Biochemist: What is the target, and where is the site?

Structural biologist: It is a CorA family divalent cation transporter from Campylobacter sputorum, possibly just one domain of it. The site spans several strands and a neighbouring helix. Every structure and every shift in binding discussed here is computed, with no measurement to confirm it.

Biochemist: The binder is a 115-residue nanobody, and both chains are numbered sequentially.

The target sequence is: MQKEVKMKFSSTQYLYFDYYDMLSIVTSESSVNFIFIKSQIYTEEENFCTSVDKEFFILALKKYVNMYKEKSSKYTKFVENHEKIFLDNSHEIKFANKYHTKKYEITNFLRKFADFTEALELCFNEQSFLKKQLKPIINELKIYKDELKDNLARLDDIYAHIISLRNDRITKDIYILTLASTIFLPLNLVTGFFWYEYKWNVFQ

The starting nanobody is: QVQLQESGGGLVQAGGSLRLSCAVSGITVSSAIMYWYRQAPGKQRELVAIIQGKDFEAYADSAKGRFTISRDNTKNTVYLQMDNLKPEDTAVYYCNAGRGDDRYWGQGTQVTVSS

Modelled complex:
Amino acid sequence: MQKEVKMKFSSTQYLYFDYYDMLSIVTSESSVNFIFIKSQIYTEEENFCTSVDKEFFILALKKYVNMYKEKSSKYTKFVENHEKIFLDNSHEIKFANKYHTKKYEITNFLRKFADFTEALELCFNEQSFLKKQLKPIINELKIYKDELKDNLARLDDIYAHIISLRNDRITKDIYILTLASTIFLPLNLVTGFFWYEYKWNVFQ
Amino acid sequence: QVQLQESGGGLVQAGGSLRLSCAVSGITVSSAIMYWYRQAPGKQRELVAIIQGKDFEAYADSAKGRFTISRDNTKNTVYLQMDNLKPEDTAVYYCNAGRGDDRYWGQGTQVTVSS
């Protein structure tokens, strides 16, 4: 197969062309394209394609799976560490500041994870000679996808708890101010009334 | 003609290190997919490591964390650095180059890890 320029994509996807299919795997650091023609696998170079065997393809996929696993484990540890702090009755106001950034990071990672899983599922459906090797990989990815969703829910729970504690403190402060005002307002009226009575009697 | 010549094999104690070299002539290592395979006595040949293109490297589960594939484009040579060697790593190690539909093999170098 002759090509003049390697195709570049912004996301991992499975693509259908007239005479071949392509699995494009894109990370922040690299991209790789695999071309499938009648149960033969090629990897795309700048000016040509090179034939690769099934073992090469599976090894390459395992590299990307391990990258996703490692990053997912880091997010799990972040969530667990911050849950432990609250279970020990510790407050970290700094977590509230980090919540939105970390939620954005995990949500974006989950989206990329889902793109990768979906592309592999399409590859599984279209390339029957790979089904035995792809099935355990896809099942593993689904487990980590569910773990990431759980981590997002746990992160939201921690944040909701922090906000609830802040609201309780604000409510207590408002109550104290209301009590003080309730005492101070009658006192001001009484003081003003005595000053008015004094002024009136002296004037008189 | 394309020729691949492995070197650097030998006998080493468990926990030791070896660096294998694959000198390539007839093609450039940067324009090919370079592989290391190994074959232990009585076993099928297995893929150990791959290097392709700018930054693509991949390793078999048995080699990950212990072996490192690299290349020197100026010497047209591919290396396999093997650390923390185990008796299970005893095998003949083969260098392989793939370009297009063609595959080229070296003669192999023996690595023996004693306990």

What does the first change, A58V in CDR2, do?

Structural biologist: It is predicted to stabilize the complex and becomes the current lead. The starting design has no reliable placement, whereas Val58 rests against Leu59 and Ala60 on the target's helix. Its larger, branched side chain probably anchors better on that nonpolar patch.

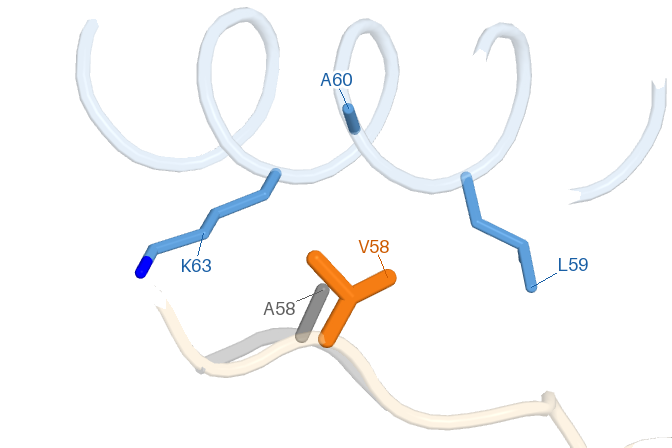
A58V near target Leu59, Ala60 and Lys63, with the old side chain gray, the new one orange and target residues blue. These views use one predicted model apiece and draw its polar contacts as dashes; the text counts only contacts that most of the models share.

Biochemist: What about G98Y with D101T, both in CDR3?

Structural biologist: The pair ranks far lower and is dropped. Gly98 only grazes target Thr50, and Asp101 grazes target Tyr42 and Ser51, yet the variant has no dependable pose. Such light contacts don't explain the loss, and neither change is isolated.

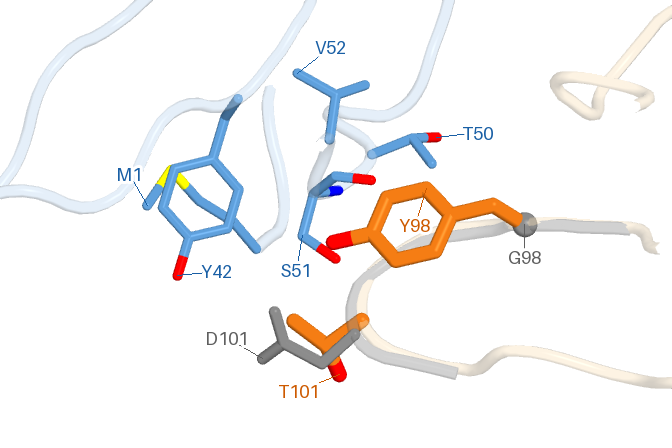
G98Y and D101T laid onto the earlier pose, near target Tyr42, Thr50 and Ser51.

Biochemist: And G100D, in the same loop?

Structural biologist: The modelled interface deteriorates sharply, so Gly100 stays. Its backbone hydrogen-bonds to target Ser51, including a main-chain pairing, while the aspartate variant cannot be placed with confidence. A charge may be hard to accommodate so close to the strand.

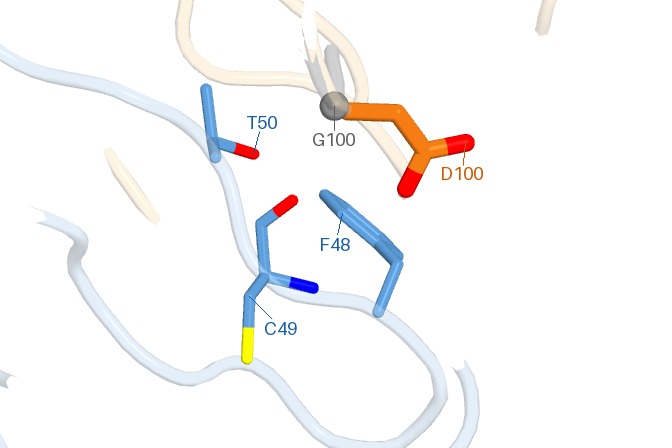
G100D beside target Phe48, Cys49 and Thr50.

Biochemist: How does the round with I50V and F56L in CDR2 go?

Structural biologist: It ranks higher, and both changes carry forward. Val50 leans on target Phe56, as Ile50 does. The binder's own Phe56 contacts target Phe56, Ala60, Lys63 and Tyr64; the leucine replacing it meets target Val32 and Phe56. Val58 now reaches that target ring too. Smaller side chains may let CDR2 settle around it, though the credit can't be divided.

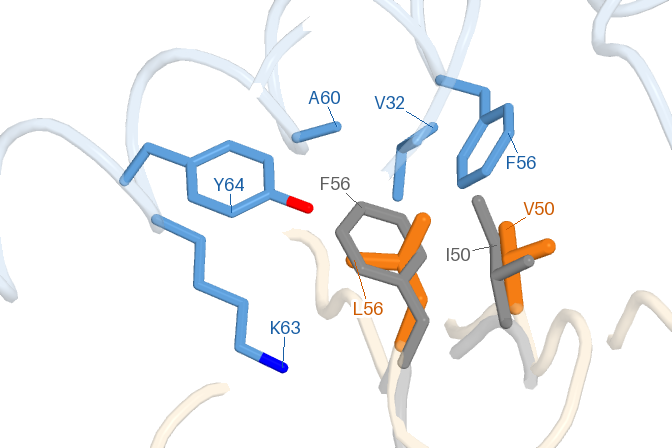
I50V and F56L among target Val32, Phe56, Ala60, Lys63 and Tyr64.

Biochemist: Next come D55N in CDR2, and R99Y and G100F in CDR3.

Structural biologist: Together they are predicted to destabilize the complex, and none is kept. Position 55 loses its backbone hydrogen bond to target Lys63. Arg99 lies against target Phe48, but Tyr99 merely brushes target Thr50. Phe100 reaches target Met1, Gln2 and Phe48 and keeps the bonds to Ser51, so a large residue can fit here, although the bond to Thr50 goes. The losses seem to outweigh the added packing.

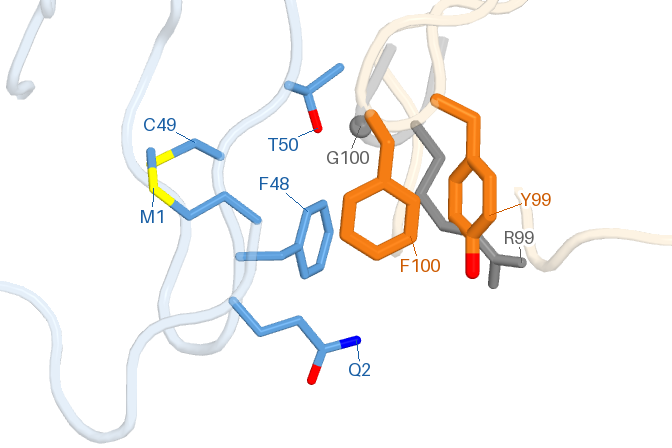
R99Y and G100F near target Met1, Gln2, Phe48 and Thr50.

Biochemist: What happens with I33H in CDR1?

Structural biologist: It ranks much lower, leaving the current lead in place. Ile33 nestles against target Thr43 and Thr50, and with histidine no convincing pose emerges. A flat, polar ring is probably a poor substitute for an aliphatic chain against the threonine methyl groups.

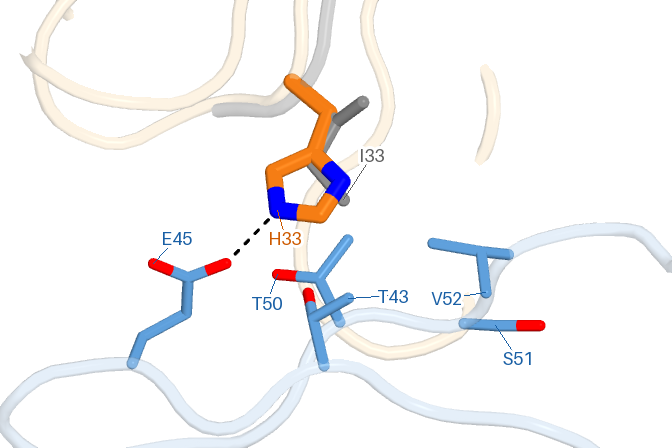
I33H near target Thr43, Glu45 and Thr50.

Biochemist: And Q52W in CDR2?

Structural biologist: The modelled interface improves, making this the current lead. Gln52 hydrogen-bonds to target Thr43 and Glu45; Trp52 instead lies against target Val32 and Phe56. Binder Leu56 loses its contact with that phenylalanine, and Asp101 loses a hydrogen bond to target Tyr42. Covering nonpolar surface with a broad indole ring appears to be worth more than those bonds.

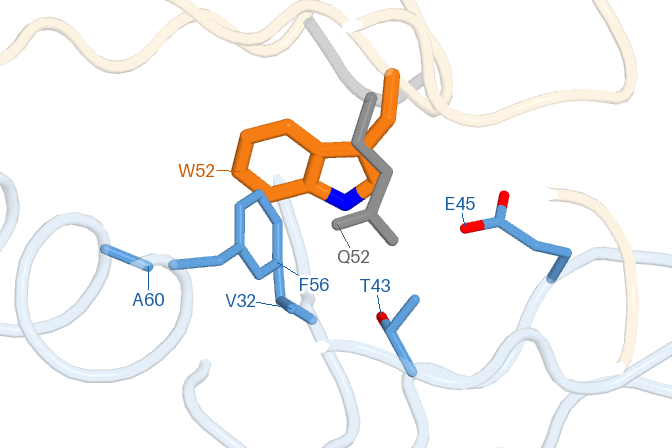
Q52W among target Val32, Thr43, Glu45 and Phe56.

Biochemist: What of I33L and Y35N in CDR1, with D101L in CDR3?

Structural biologist: That combination ranks lower and is set aside. Leu33 keeps target Thr50 but trades Thr43 for Phe56. Tyr35 skims target Ser51, Val52 and Phe56, whereas Asn35 makes no lasting contact. Leu101 stays as peripheral as the aspartate, and Gly100's backbone bonding shifts from target Thr50 to Cys49. Removing the tyrosine ring may leave a gap, but this round can't single that out.

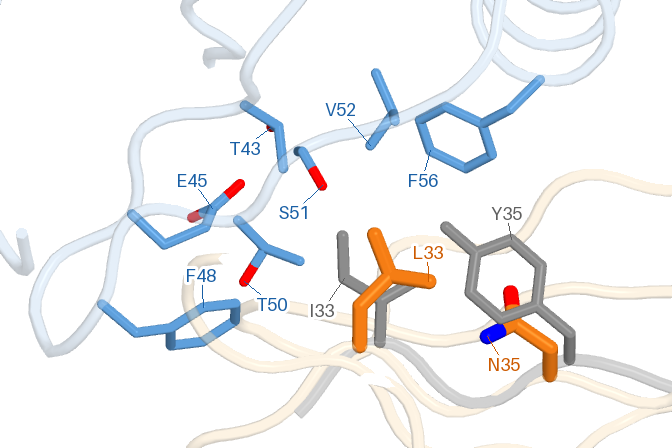
I33L and Y35N near target Thr43, Thr50, Ser51, Val52 and Phe56.

Biochemist: How about T28A and S31K in CDR1, together with V50Y in CDR2?

Structural biologist: They are predicted to stabilize the complex, and all three join the current lead. Position 28 stays clear of the target, and position 31 gives up its contact with target Phe48. Tyr50 keeps the valine's packing on target Phe56 and adds hydrogen bonds to the backbone of Phe56 and Ala60. Trp52 gains target Phe34 and Thr43, and Ile33 gains Phe56, while Val58 loses Phe56 and Lys63. The tyrosine is a plausible contributor, though it doesn't arrive alone.

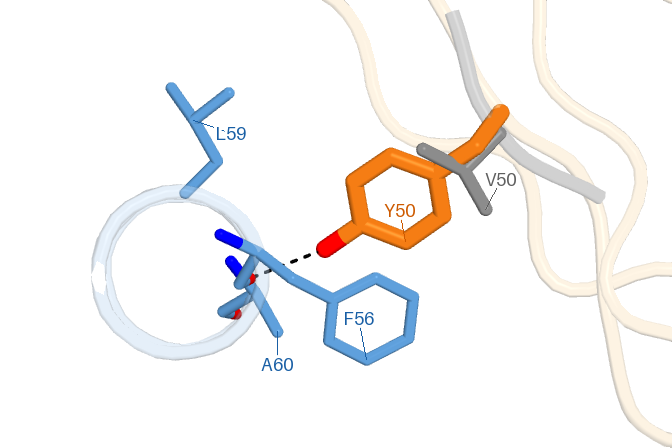
V50Y against target Phe56, Leu59 and Ala60.

Biochemist: What does Y50N do alongside G98Y and D101S?

Structural biologist: The modelled interface deteriorates badly, and the changes are discarded. Tyr50's packing and hydrogen bonds, and the faint contacts of Gly98 and Asp101, give way to an uncertain pose. Asparagine may be too short and polar to cover target Phe56, but G98Y also features in an earlier steep drop.

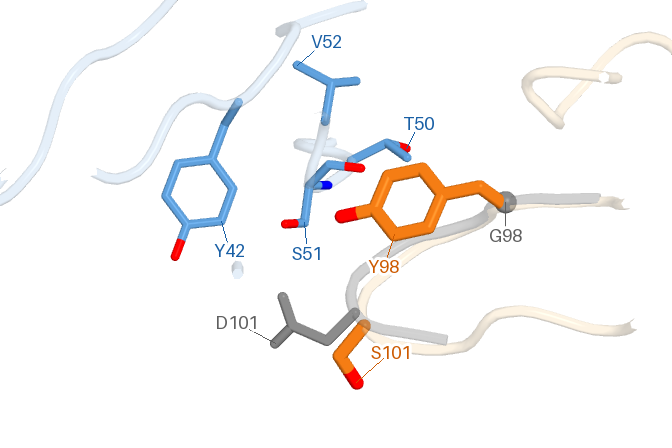
G98Y and D101S laid onto the earlier pose, near target Tyr42, Thr50 and Ser51.

Biochemist: And R99W by itself?

Structural biologist: It ranks about level, so Arg99 stays. Both residues rest on target Phe48. That suggests a long or broad side chain can serve here, with no particular need for the charge.

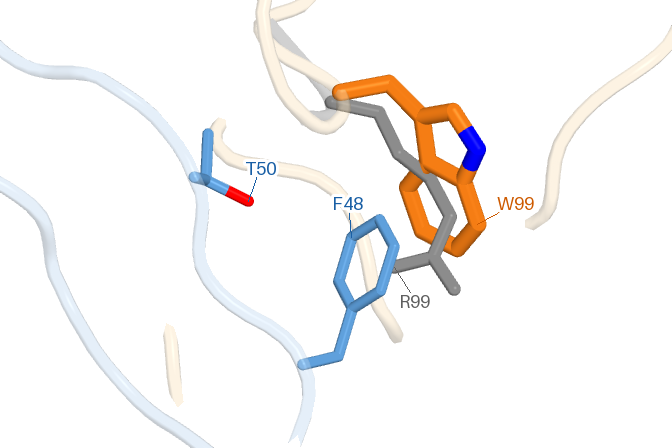
R99W beside target Phe48 and Thr50.

Biochemist: What about Y50D?

Structural biologist: It is predicted to destabilize the complex severely and is not adopted. Where Tyr50 covers target Phe56 and bonds to the helix backbone, aspartate yields no trustworthy pose. Burying a carboxylate against nonpolar side chains is likely to be costly.

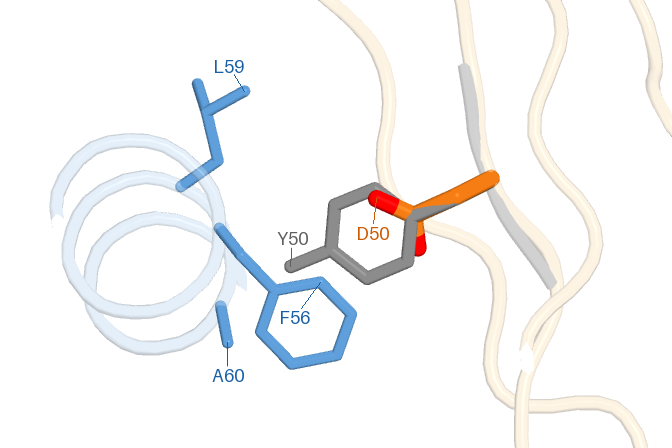
Y50D laid onto the earlier pose, near target Phe56, Leu59 and Ala60.

Biochemist: And Y50F?

Structural biologist: The modelled interface is essentially as good as before, and the current lead keeps Tyr50. Phe50 lacks the hydrogen bonds but contacts target Phe56 and Leu59. I infer that the ring matters more than the hydroxyl.

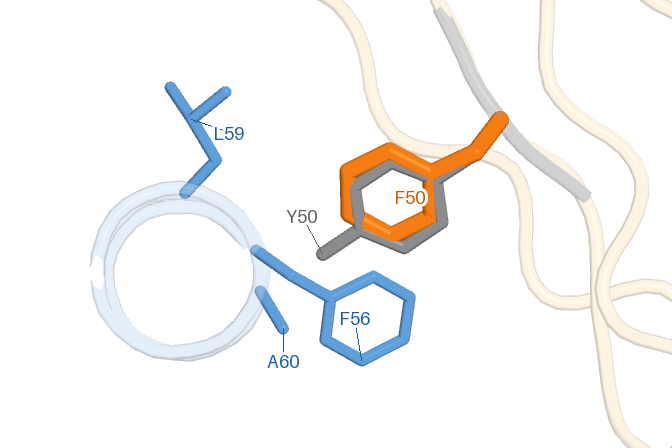
Y50F against target Phe56, Leu59 and Ala60.

Biochemist: How do Y50K and G53T in CDR2 fare with G100A?

Structural biologist: They rank far lower and are not kept. In the current lead, Tyr50 holds the helix, Gly53 grazes target Glu45, and Gly100 bonds to target Thr50 and Ser51; the variant has no reliable placement. A charge beside target Phe56 is one suspect, but either glycine replacement could also disturb its loop.

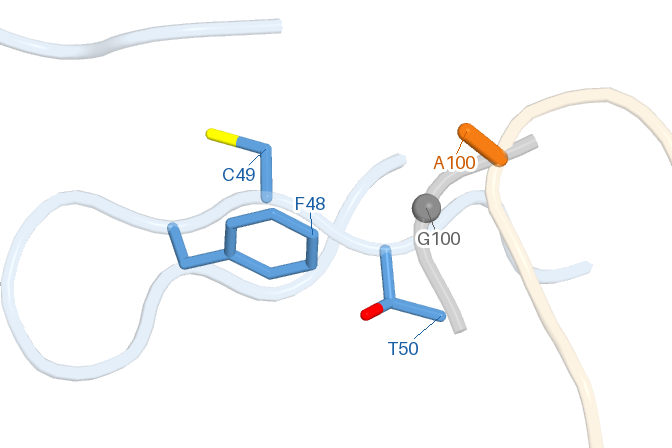
G100A laid onto the earlier pose, near target Phe48, Cys49 and Thr50.

Biochemist: What about I33E, Y50I and R99L?

Structural biologist: A large destabilization is predicted, so the current lead stands. The changes touch Ile33 on target Thr50 and Phe56, Tyr50 on the helix and Arg99 on target Phe48, and the pose becomes doubtful. Isoleucine at 50 allows a pose in earlier designs, so the charged Glu33 is a likelier cause, though it isn't isolated.

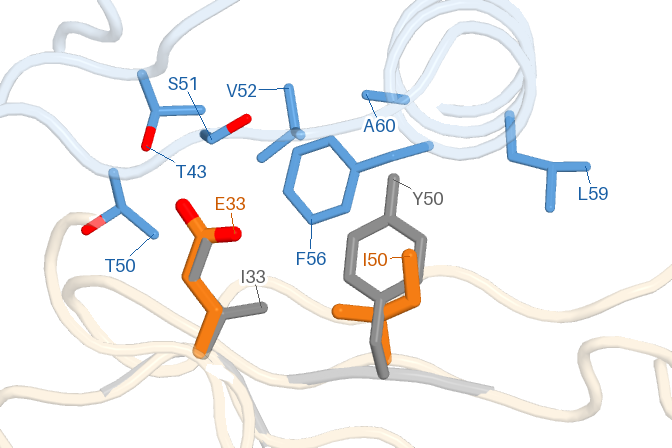
I33E and Y50I laid onto the earlier pose, near target Thr43, Thr50, Phe56 and Leu59.

Biochemist: And I33H with W52L and V58I?

Structural biologist: The modelled interface deteriorates greatly, and none is retained. Ile33's packing, Trp52's spread across target Val32, Phe34, Thr43 and Phe56, and Val58's hold on Leu59 and Ala60 have no dependable counterpart in the variant. I33H alone causes a steep drop earlier, so this says little about the other two.

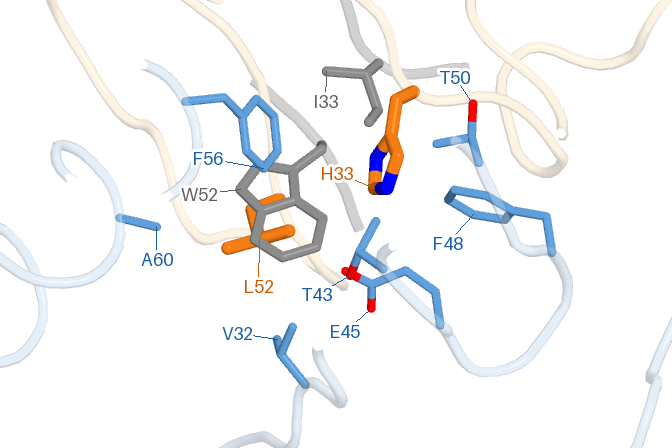
I33H and W52L among target Val32, Thr43, Thr50 and Phe56.

Biochemist: Which design is best overall?

Structural biologist: The one from round nine, carrying T28A, S31K, I50Y, Q52W, F56L and A58V. It ranks far higher than the start, and its interface is predicted with confidence.

Its sequence is: QVQLQESGGGLVQAGGSLRLSCAVSGIAVSKAIMYWYRQAPGKQRELVAYIWGKDLEVYADSAKGRFTISRDNTKNTVYLQMDNLKPEDTAVYYCNAGRGDDRYWGQGTQVTVSS

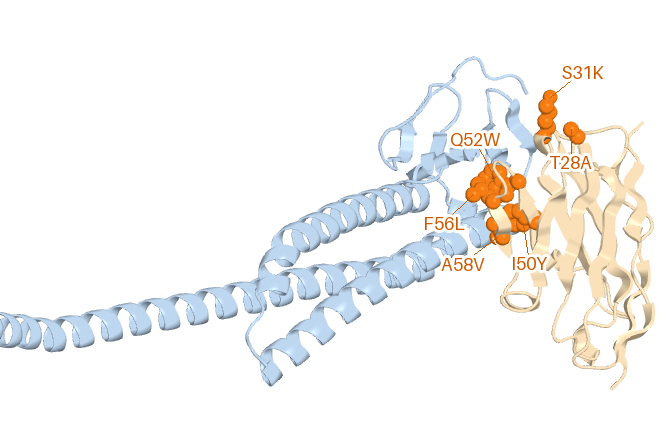
The final complex, with the target pale blue, the binder pale orange and side chains that differ from the start as orange spheres.

Biochemist: So what does this target want from a binder?

Structural biologist: The predictions favor nonpolar cover around target Phe56, supplied by binder Ile33, Tyr35, Tyr50 and Trp52. Position 50 does well with tyrosine or phenylalanine, 52 with a broad ring that also reaches target Val32, Phe34 and Thr43, and 33 with an aliphatic chain. Along the helix, Val58 fits against target Leu59 and Ala60, framework Leu47 meets Glu55, and the backbone of binder Glu57 bonds to Lys63. In CDR3, arginine or tryptophan at 99 covers target Phe48, while Gly100 bonds through its backbone to Thr50 and Ser51.

The predictions argue most clearly against histidine at 33 and aspartate at 50 or 100. Other charged or small polar residues at 33 and 50, and tyrosine at 98, also look unfavorable, though that evidence comes only from combined changes.